The target is the ferredoxin component of a benzene 1,2-dioxygenase system from Leptospiraceae: MSFRKLAKLSEIENGKVKVIETRYNRIGITSLDGNIYAFEDVCTHDGEAISEGELCGDVITCPRHEAQFSIKTGKALCMPAVENLPVYPVRIVDDSVEVDLED

The starting binder is a nanobody: QVQLQESGGGLVQAGSSLRLACAATGSISNILNMGWYRQAPGKQRGMVAIIFSAGVTQYADSVKGRFTISRDNAKNTVYLQMNSLKPEDTATYYCHALKSLGDGYWNDVEHYWGQGTQVTVSS

Structure prediction before any mutation:
């Protein structure tokens, strides 16, 4: 378990994705109805960023090929996606959003 | 468990103000946030305002600048001040609390809902 502070809670808007780049990852963070979710900013179909895709409820749609994923579970929801989206545990400490990136 | 009791709803004319209150009782430790959600007939329940335990707030775009969420920690009560009410604000308003079930993990949570209070805004 390796929680790292990636954002302040005040930087996270409901229904919008904030992108945080670390040395080895690009992480999308969003709030959905008070729940905070963290996922790898990658469409597993084409390897490109997914964070600019449309977020409708808990479903994000890849802007290039319309692959869909749940941001709650990472599950690929329709073709062309077959691999799940990596999602990460989150916690809030004071006003900091911390994400477990598993060293 | 957490019990949530809403109050303050009613019938008002457009342009009026109302203040909703939601008192939380029971096992209220580890509440991560509380908020207000609303559901109009034929629509899905939607977020109105959330206040996190650290005091950070979030609002739906449709209510920004008109509604203010606040908290009285001594009373374990969350308020929604609703100003400049419009007919499209007509809905059942539900109090919600998100509670952590375990140490260290945000995604292990329980949802608690109030019974709802009706707000009706006439033109």
């Amino acid at each position: 378990m390796s929680f790292r502070k990636l954002a302040k809670l005040s930087e996270i808007e409901n229904g919008k994705v904030k992108v945080i780049e670390t040395r080895y990852n690009r992480i999308g963070i969003t709030s959905l109805d008070g729940n905070i979710y963290a996922f790898e900013d990658v469409c597993t179909h084409d390897g490109e960023a997914i964070s600019e895709g449309e977020l409708c409820g808990d479903v994000i749609t890849c802007p290039r090929h319309e692959a869909q994923f749940s941001i709650k579970t990472g599950k690929a929801l329709c073709m062309p996606a077959v691999e799940n989206l990596p999602v990460y545990p989150v916690r809030i400490v004071d006003d900091s959003v911390e994400v477990d990136l598993e060293d | 468990q957490v019990q949530l009791q809403e109050s303050g709803g009613g019938l008002v004319q457009a342009g009026s103000s109302l203040r909703l209150a939601c008192a939380a009782t029971g096992s209220i430790s580890n509440i991560l946030n509380m908020g207000w959600y609303r559901q109009a007939p034929g629509k899905q329940r939607g977020m109105v305002a959330i206040i996190f335990s650290a005091g950070v707030t979030q609002y739906a775009d449709s209510v920004k600048g008109r509604f203010t969420i606040s908290r009285d920690n001594a009373k374990n009560t969350v308020y929604l001040q609703m100003n400049s009410l419009k007919p499209e604000d007509t809905a059942t308003y539900y109090c919600h609390a998100l509670k952590s079930l375990g140490d260290g993990y945000w995604n292990d949570v329980e949802h608690y809902w109030g019974q709802g209070t009706q707000v009706t805004v006439s033109s």

Residues are numbered sequentially along each chain, not by an antibody scheme. All structures and binding outcomes here are computed, and none is measured.

The site centres on the target's Asp33–Gly34 turn and its flanking strands. Binder Asn33 and Tyr37 hydrogen-bond to the turn's backbone, while Ile50 and Leu98 lie against target Asp33 and Asn35, respectively. Alongside, CDR2 meets a short target helix carrying Leu9 and Ser10. Each trial is compared with the parent, the best design so far.

## Trial 1: Tyr105Ser

Tyr105Ser, in CDR3, gives a predicted loss. The tyrosine only grazes target Val90, yet with serine the binder cannot be placed reliably. So faint a contact does not explain the result, and the mutation is dropped.

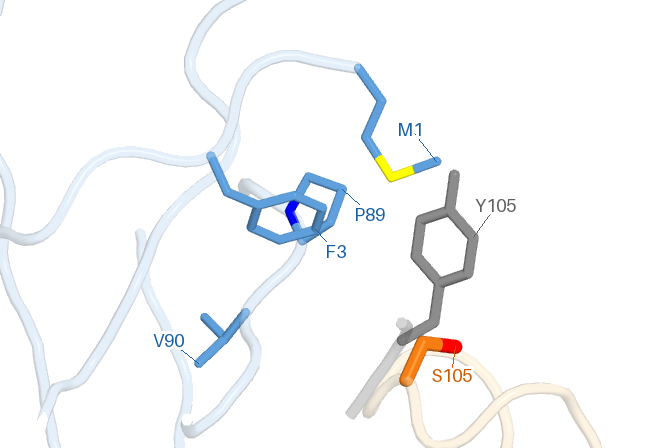
Tyr105Ser near target Phe3, Pro89 and Val90, with the old side chain gray, the new one orange and target residues blue. Dashes in these pictures mark polar contacts in a single prediction; the description keeps to bonds found in a majority of the models.

## Trial 2: Leu98Phe + Val109Ile

With Leu98Phe + Val109Ile, predicted affinity decreases sharply and the binding pose becomes uncertain. In the parent, Leu98 rests on target Asn35 and Val109 brushes the same residue. Both replacements add bulk, so crowding is plausible, though neither can be blamed alone.

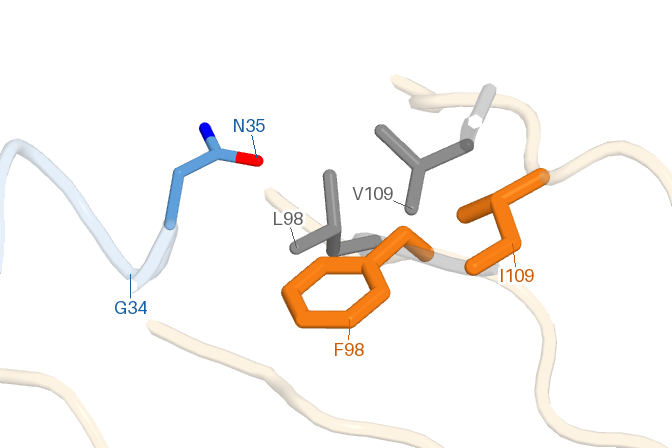
Leu98Phe + Val109Ile overlaid on the parent's pose, beside target Gly34 and Asn35.

## Trial 3: Leu98Tyr + Tyr105Ile

Leu98Tyr + Tyr105Ile makes a much poorer predicted binder, with no dependable pose. Again an aromatic ring replaces the leucine against target Asn35, hinting at limited room. The simultaneous change near target Val90 leaves that unproven.

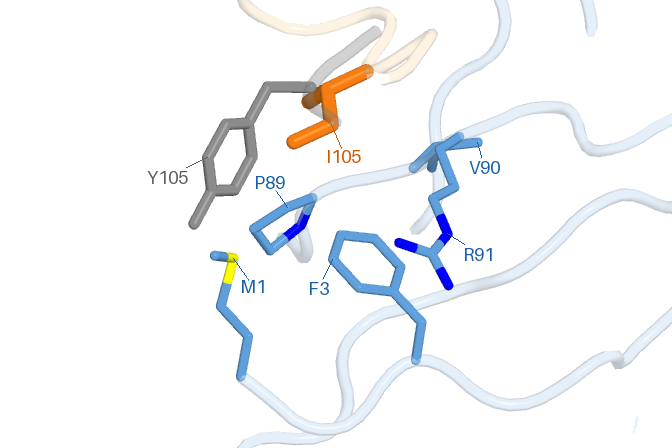
Tyr105Ile with target Met1, Phe3, Pro89, Val90 and Arg91.

## Trial 4: Asn107Arg

Asn107Arg brings a predicted gain and becomes the parent. The asparagine lightly touches target Ile36 and Tyr37, whereas the arginine holds no consistent contact. Elsewhere, binder Ala54 now meets target Asp94. The benefit may come from a shift in how the binder sits, since no arginine interaction accounts for it.

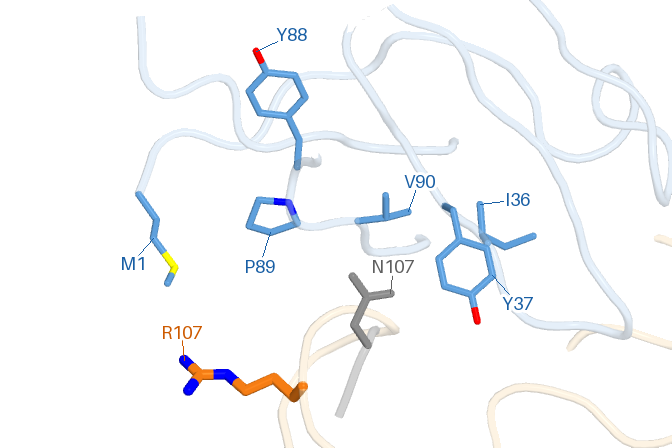
Asn107Arg with target Ile36, Tyr37, Tyr88, Pro89 and Val90.

## Trial 5: Phe52Thr + Val56Ala

A large predicted loss follows Phe52Thr + Val56Ala, and the model no longer settles on a pose. In the parent, Phe52 covers target Leu9, Gly34 and Ile36, while Val56 lies on Leu9 and Ser10. Shrinking both probably strips the hydrophobic cover from Leu9.

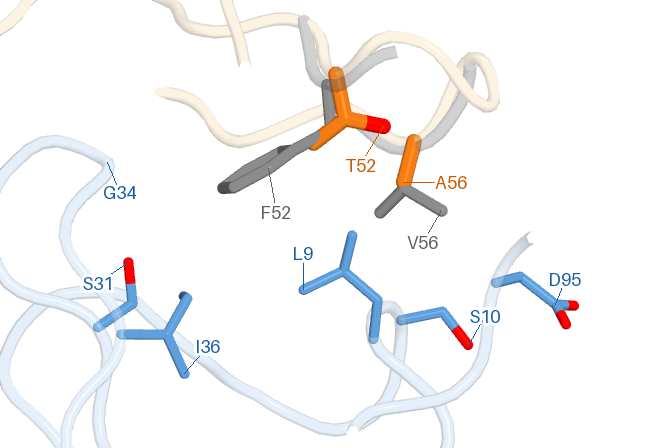
Phe52Thr + Val56Ala overlaid on the parent's pose, near target Leu9, Ser10, Gly34 and Ile36.

## Trial 6: Ile50His

Ile50His, in CDR2, decreases predicted affinity steeply. The histidine keeps the isoleucine's contact with target Asp33 and also reaches Gly34, so the contacts alone do not explain the loss. A flat, polar ring may fit this turn less well than an aliphatic side chain, even beside an acid.

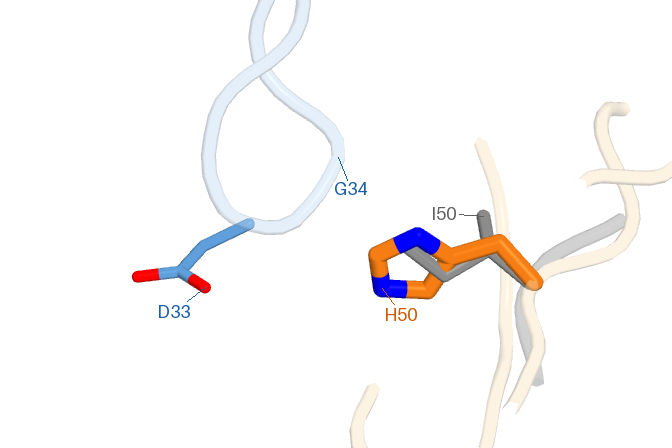
Ile50His beside target Asp33 and Gly34.

## Trial 7: Gln58Tyr + Trp106Val

Gln58Tyr + Trp106Val yields a far poorer predicted binder whose placement is unresolved. Gln58 hydrogen-bonds to target Ser31 and the backbone of Ile12, a pairing tyrosine is unlikely to reproduce. Trp106 lies on target Met1 and Pro89 and pairs its backbone with Val90. Either mutation could be responsible.

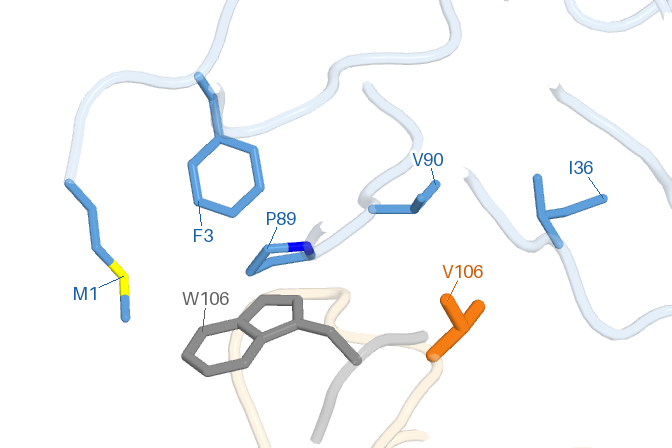
Trp106Val overlaid on the parent's pose, near target Met1, Phe3, Pro89 and Val90.

## Trial 8: Phe52Tyr + Gln58Thr + Tyr105Phe

For Phe52Tyr + Gln58Thr + Tyr105Phe, the predicted loss is large and no trustworthy pose emerges. Position 52 brings a hydroxyl to a mostly nonpolar patch, and threonine is probably too short for Gln58's hydrogen bonds. Tyr105, which in this parent contacts target Asn35, Ile36 and Ile92, loses its hydroxyl. These effects cannot be separated.

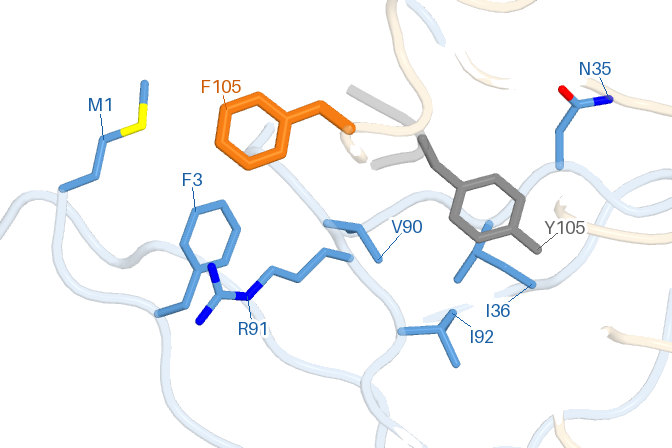
Tyr105Phe overlaid on the parent's pose, near target Asn35, Ile36, Val90 and Ile92.

## Trial 9: Trp106Thr + Val109Thr

Predicted affinity increases with Trp106Thr + Val109Thr, and both are carried forward. Thr106 gives up the tryptophan's contacts with target Met1 and Pro89 but keeps the backbone pairing with Val90. It packs against target Val90 and Ile92, its hydroxyl bonds to the backbones of Ile36 and Val90, and its own backbone bonds to Asn35. Thr109 turns a faint touch on Asn35 into a hydrogen bond.

Binder Gly104 also gains a backbone bond with target Ile92, and Phe52 trades Ile36 for Ile92. The pair seems to let CDR3 lie closer along the target strand's edge, though each mutation's share is unknown.

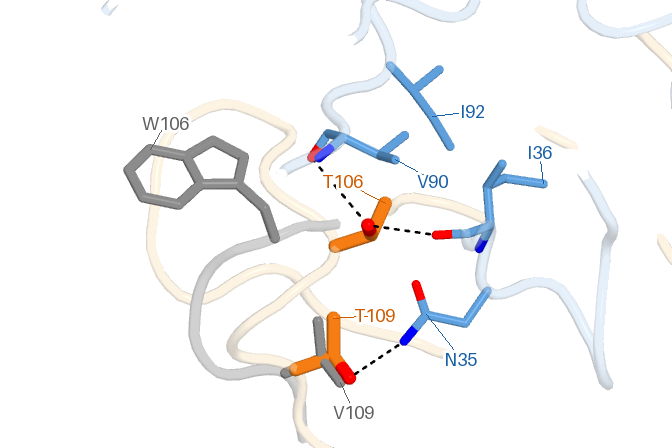
Trp106Thr + Val109Thr with target Asn35, Ile36, Val90 and Ile92, the old binder overlaid on the new pose.

## Trial 10: Gln58Glu

Gln58Glu alone causes a large predicted loss and leaves the pose in doubt. Glutamate has nearly glutamine's shape but lacks the amide hydrogens needed to donate a bond to the backbone carbonyl of target Ile12. It also brings negative charge to an already acidic target, which may add to the cost.

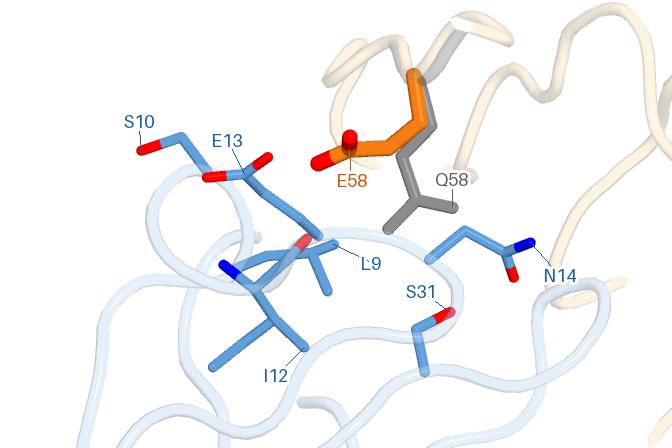
Gln58Glu overlaid on the parent's pose, near target Ile12, Glu13, Asn14 and Ser31.

## Trial 11: Arg107Asn

The reversion Arg107Asn leaves predicted affinity about level, so the parent stays. Unlike the arginine, the asparagine skims target Pro89 and Val90. Binder Leu98 picks up target Gly34, while Thr106 loses its bond to Asn35. With the two threonines present, arginine's earlier advantage is no longer evident.

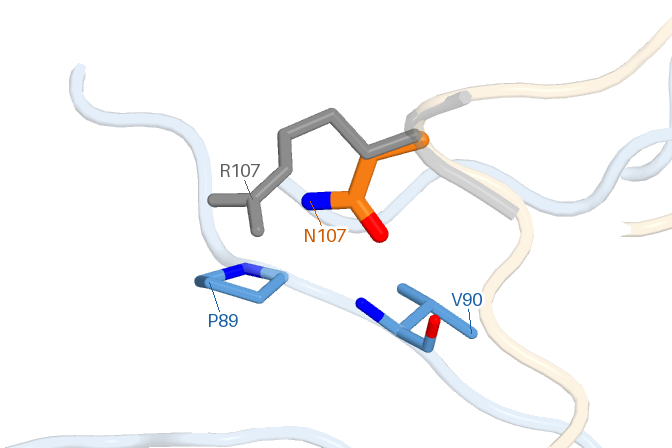
Arg107Asn beside target Pro89 and Val90.

## Trial 12: Thr106Ile

Thr106Ile produces a poorer predicted binder. Isoleucine makes none of the threonine's hydrogen bonds and only grazes target Val90 and Ile92. Binder Gly104 also loses its backbone bond to Ile92. This larger beta-branched side chain may hold the loop away from the strand.

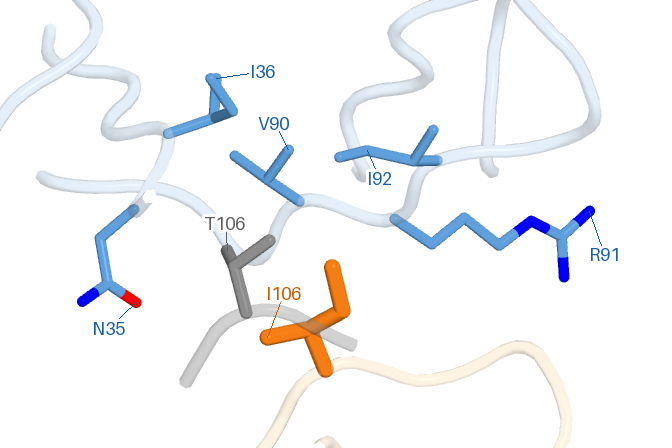
Thr106Ile among target Asn35, Ile36, Val90, Arg91 and Ile92.

## Trial 13: Tyr105Gln + Arg107Asn

Tyr105Gln + Arg107Asn makes little difference to predicted affinity and is not adopted. In this parent Tyr105 lies against target Phe3 and Arg91, and glutamine reaches both, while Asn107 just brushes Val90. A long polar side chain can evidently stand in for the ring.

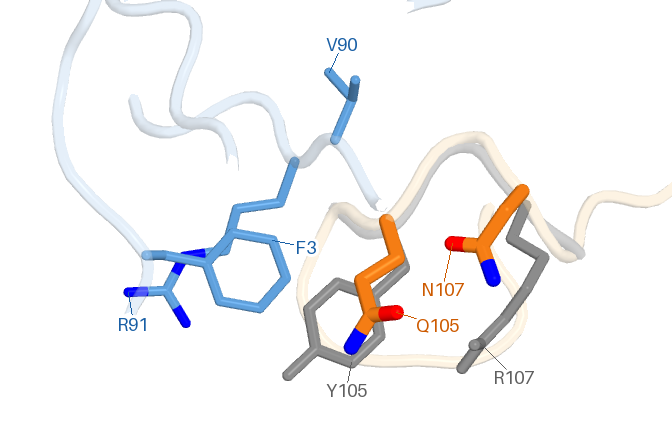
Tyr105Gln + Arg107Asn with target Phe3, Val90 and Arg91.

## Trial 14: Thr106Leu + Thr109Val

Predicted affinity holds roughly steady with Thr106Leu + Thr109Val, and the parent is retained. Both hydroxyls disappear, and Val109 is left with a faint touch on target Asn35. Leu106, however, packs against target Asn35, Ile36, Val90 and Ile92 and preserves the backbone pairing with Val90 that isoleucine lost. Good packing can apparently replace the side-chain hydrogen bonds if the loop stays seated.

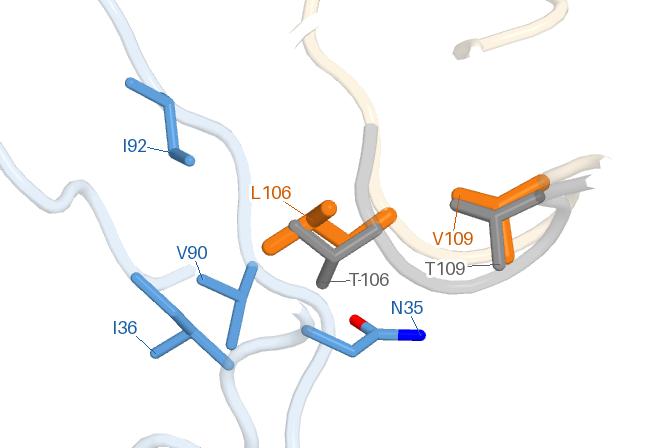
Thr106Leu + Thr109Val among target Asn35, Ile36, Val90 and Ile92.

## Trial 15: His96Asn + Tyr105Gln + Arg107Asn

His96Asn + Tyr105Gln + Arg107Asn gives a better predicted binder, which becomes the parent. The last two mutations were neutral together in trial 13, so His96Asn makes the difference in this background. Its effect looks indirect, because His96 only skims target Asp33 and Asn96 has no lasting contact.

Binder His111 now rests on target Asp33, Leu98 on Gly34 and Thr106 on Ile36, while Gln105 keeps Phe3 and Arg91. In exchange, Thr106 loses its bond to Asn35 and its hydroxyl bond to Val90, and binder Asn33 packs less closely on Gly34. The smaller residue at 96 may let CDR3 settle around the turn.

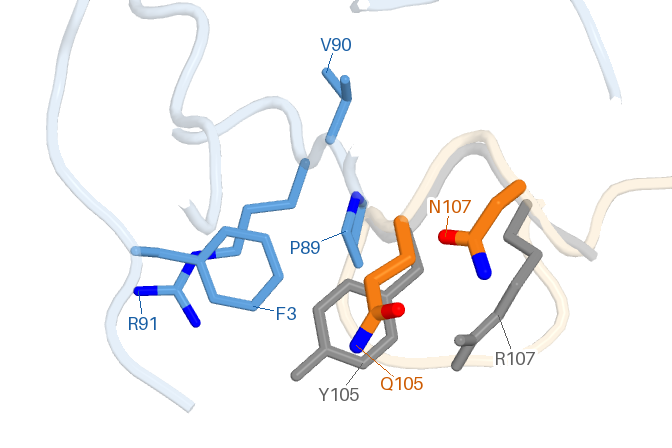
Tyr105Gln + Arg107Asn with target Phe3, Pro89, Val90 and Arg91.

## Trial 16: Phe52Ser + Val56Tyr

Phe52Ser + Val56Tyr sharply decreases predicted affinity, and the binder's position becomes uncertain. Serine cannot fill the space Phe52 occupies against target Leu9, Gly34 and Ile92. A ring at 56, where valine meets Leu9 and Ser10, does not compensate and may itself crowd the helix.

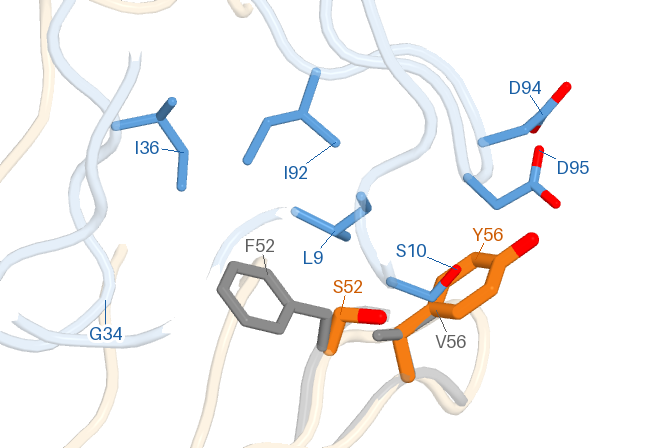
Phe52Ser + Val56Tyr overlaid on the parent's pose, near target Leu9, Ser10, Gly34 and Ile92.

## What this target wants

The best design comes from trial 15 and carries His96Asn + Tyr105Gln + Trp106Thr + Val109Thr, with position 107 back at asparagine. It is a far better predicted binder than the start, and its interface is modelled with confidence.

Its sequence is: QVQLQESGGGLVQAGSSLRLACAATGSISNILNMGWYRQAPGKQRGMVAIIFSAGVTQYADSVKGRFTISRDNAKNTVYLQMNSLKPEDTATYYCNALKSLGDGQTNDTEHYWGQGTQVTVSS

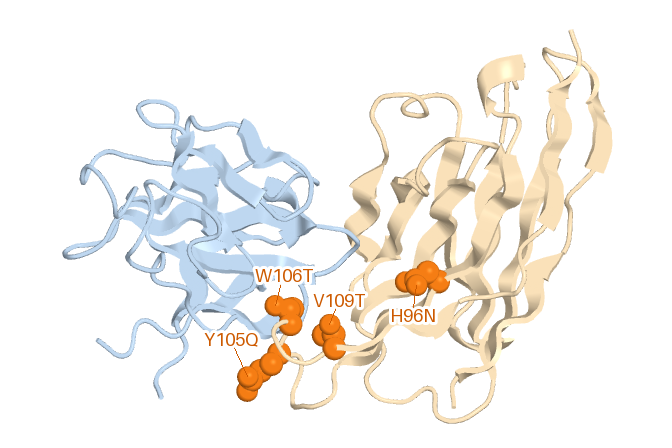
The final complex, with the target pale blue, the binder pale orange and side chains that differ from the start as orange spheres.

The predictions favor keeping CDR2 as it is: Phe52 and Val56 as hydrophobic cover for target Leu9, aliphatic Ile50 against Asp33, and the neutral amide of Gln58 bridging Ile12 and Ser31. Evidence is most direct for 50 and 58, each changed singly. Binder Asn33 and Tyr37 bond to the target's turn in both the starting and final designs, but go untested.

In CDR3, the predictions favor backbone pairing of Gly104 and residue 106 with target Ile92 and Val90. Threonine suits 106 and 109, though leucine and valine together do about as well. Position 105 accepts tyrosine or glutamine against target Phe3 and Arg91, asparagine is preferred to histidine at 96 in the final background, and 107 need not be charged.

The mutations to avoid, by these predictions, are histidine at 50, glutamate at 58, isoleucine at 106 and, at least in the starting loop, serine at 105. Aromatics at 98 and replacements for Phe52 also fare badly, although they appear only in combinations.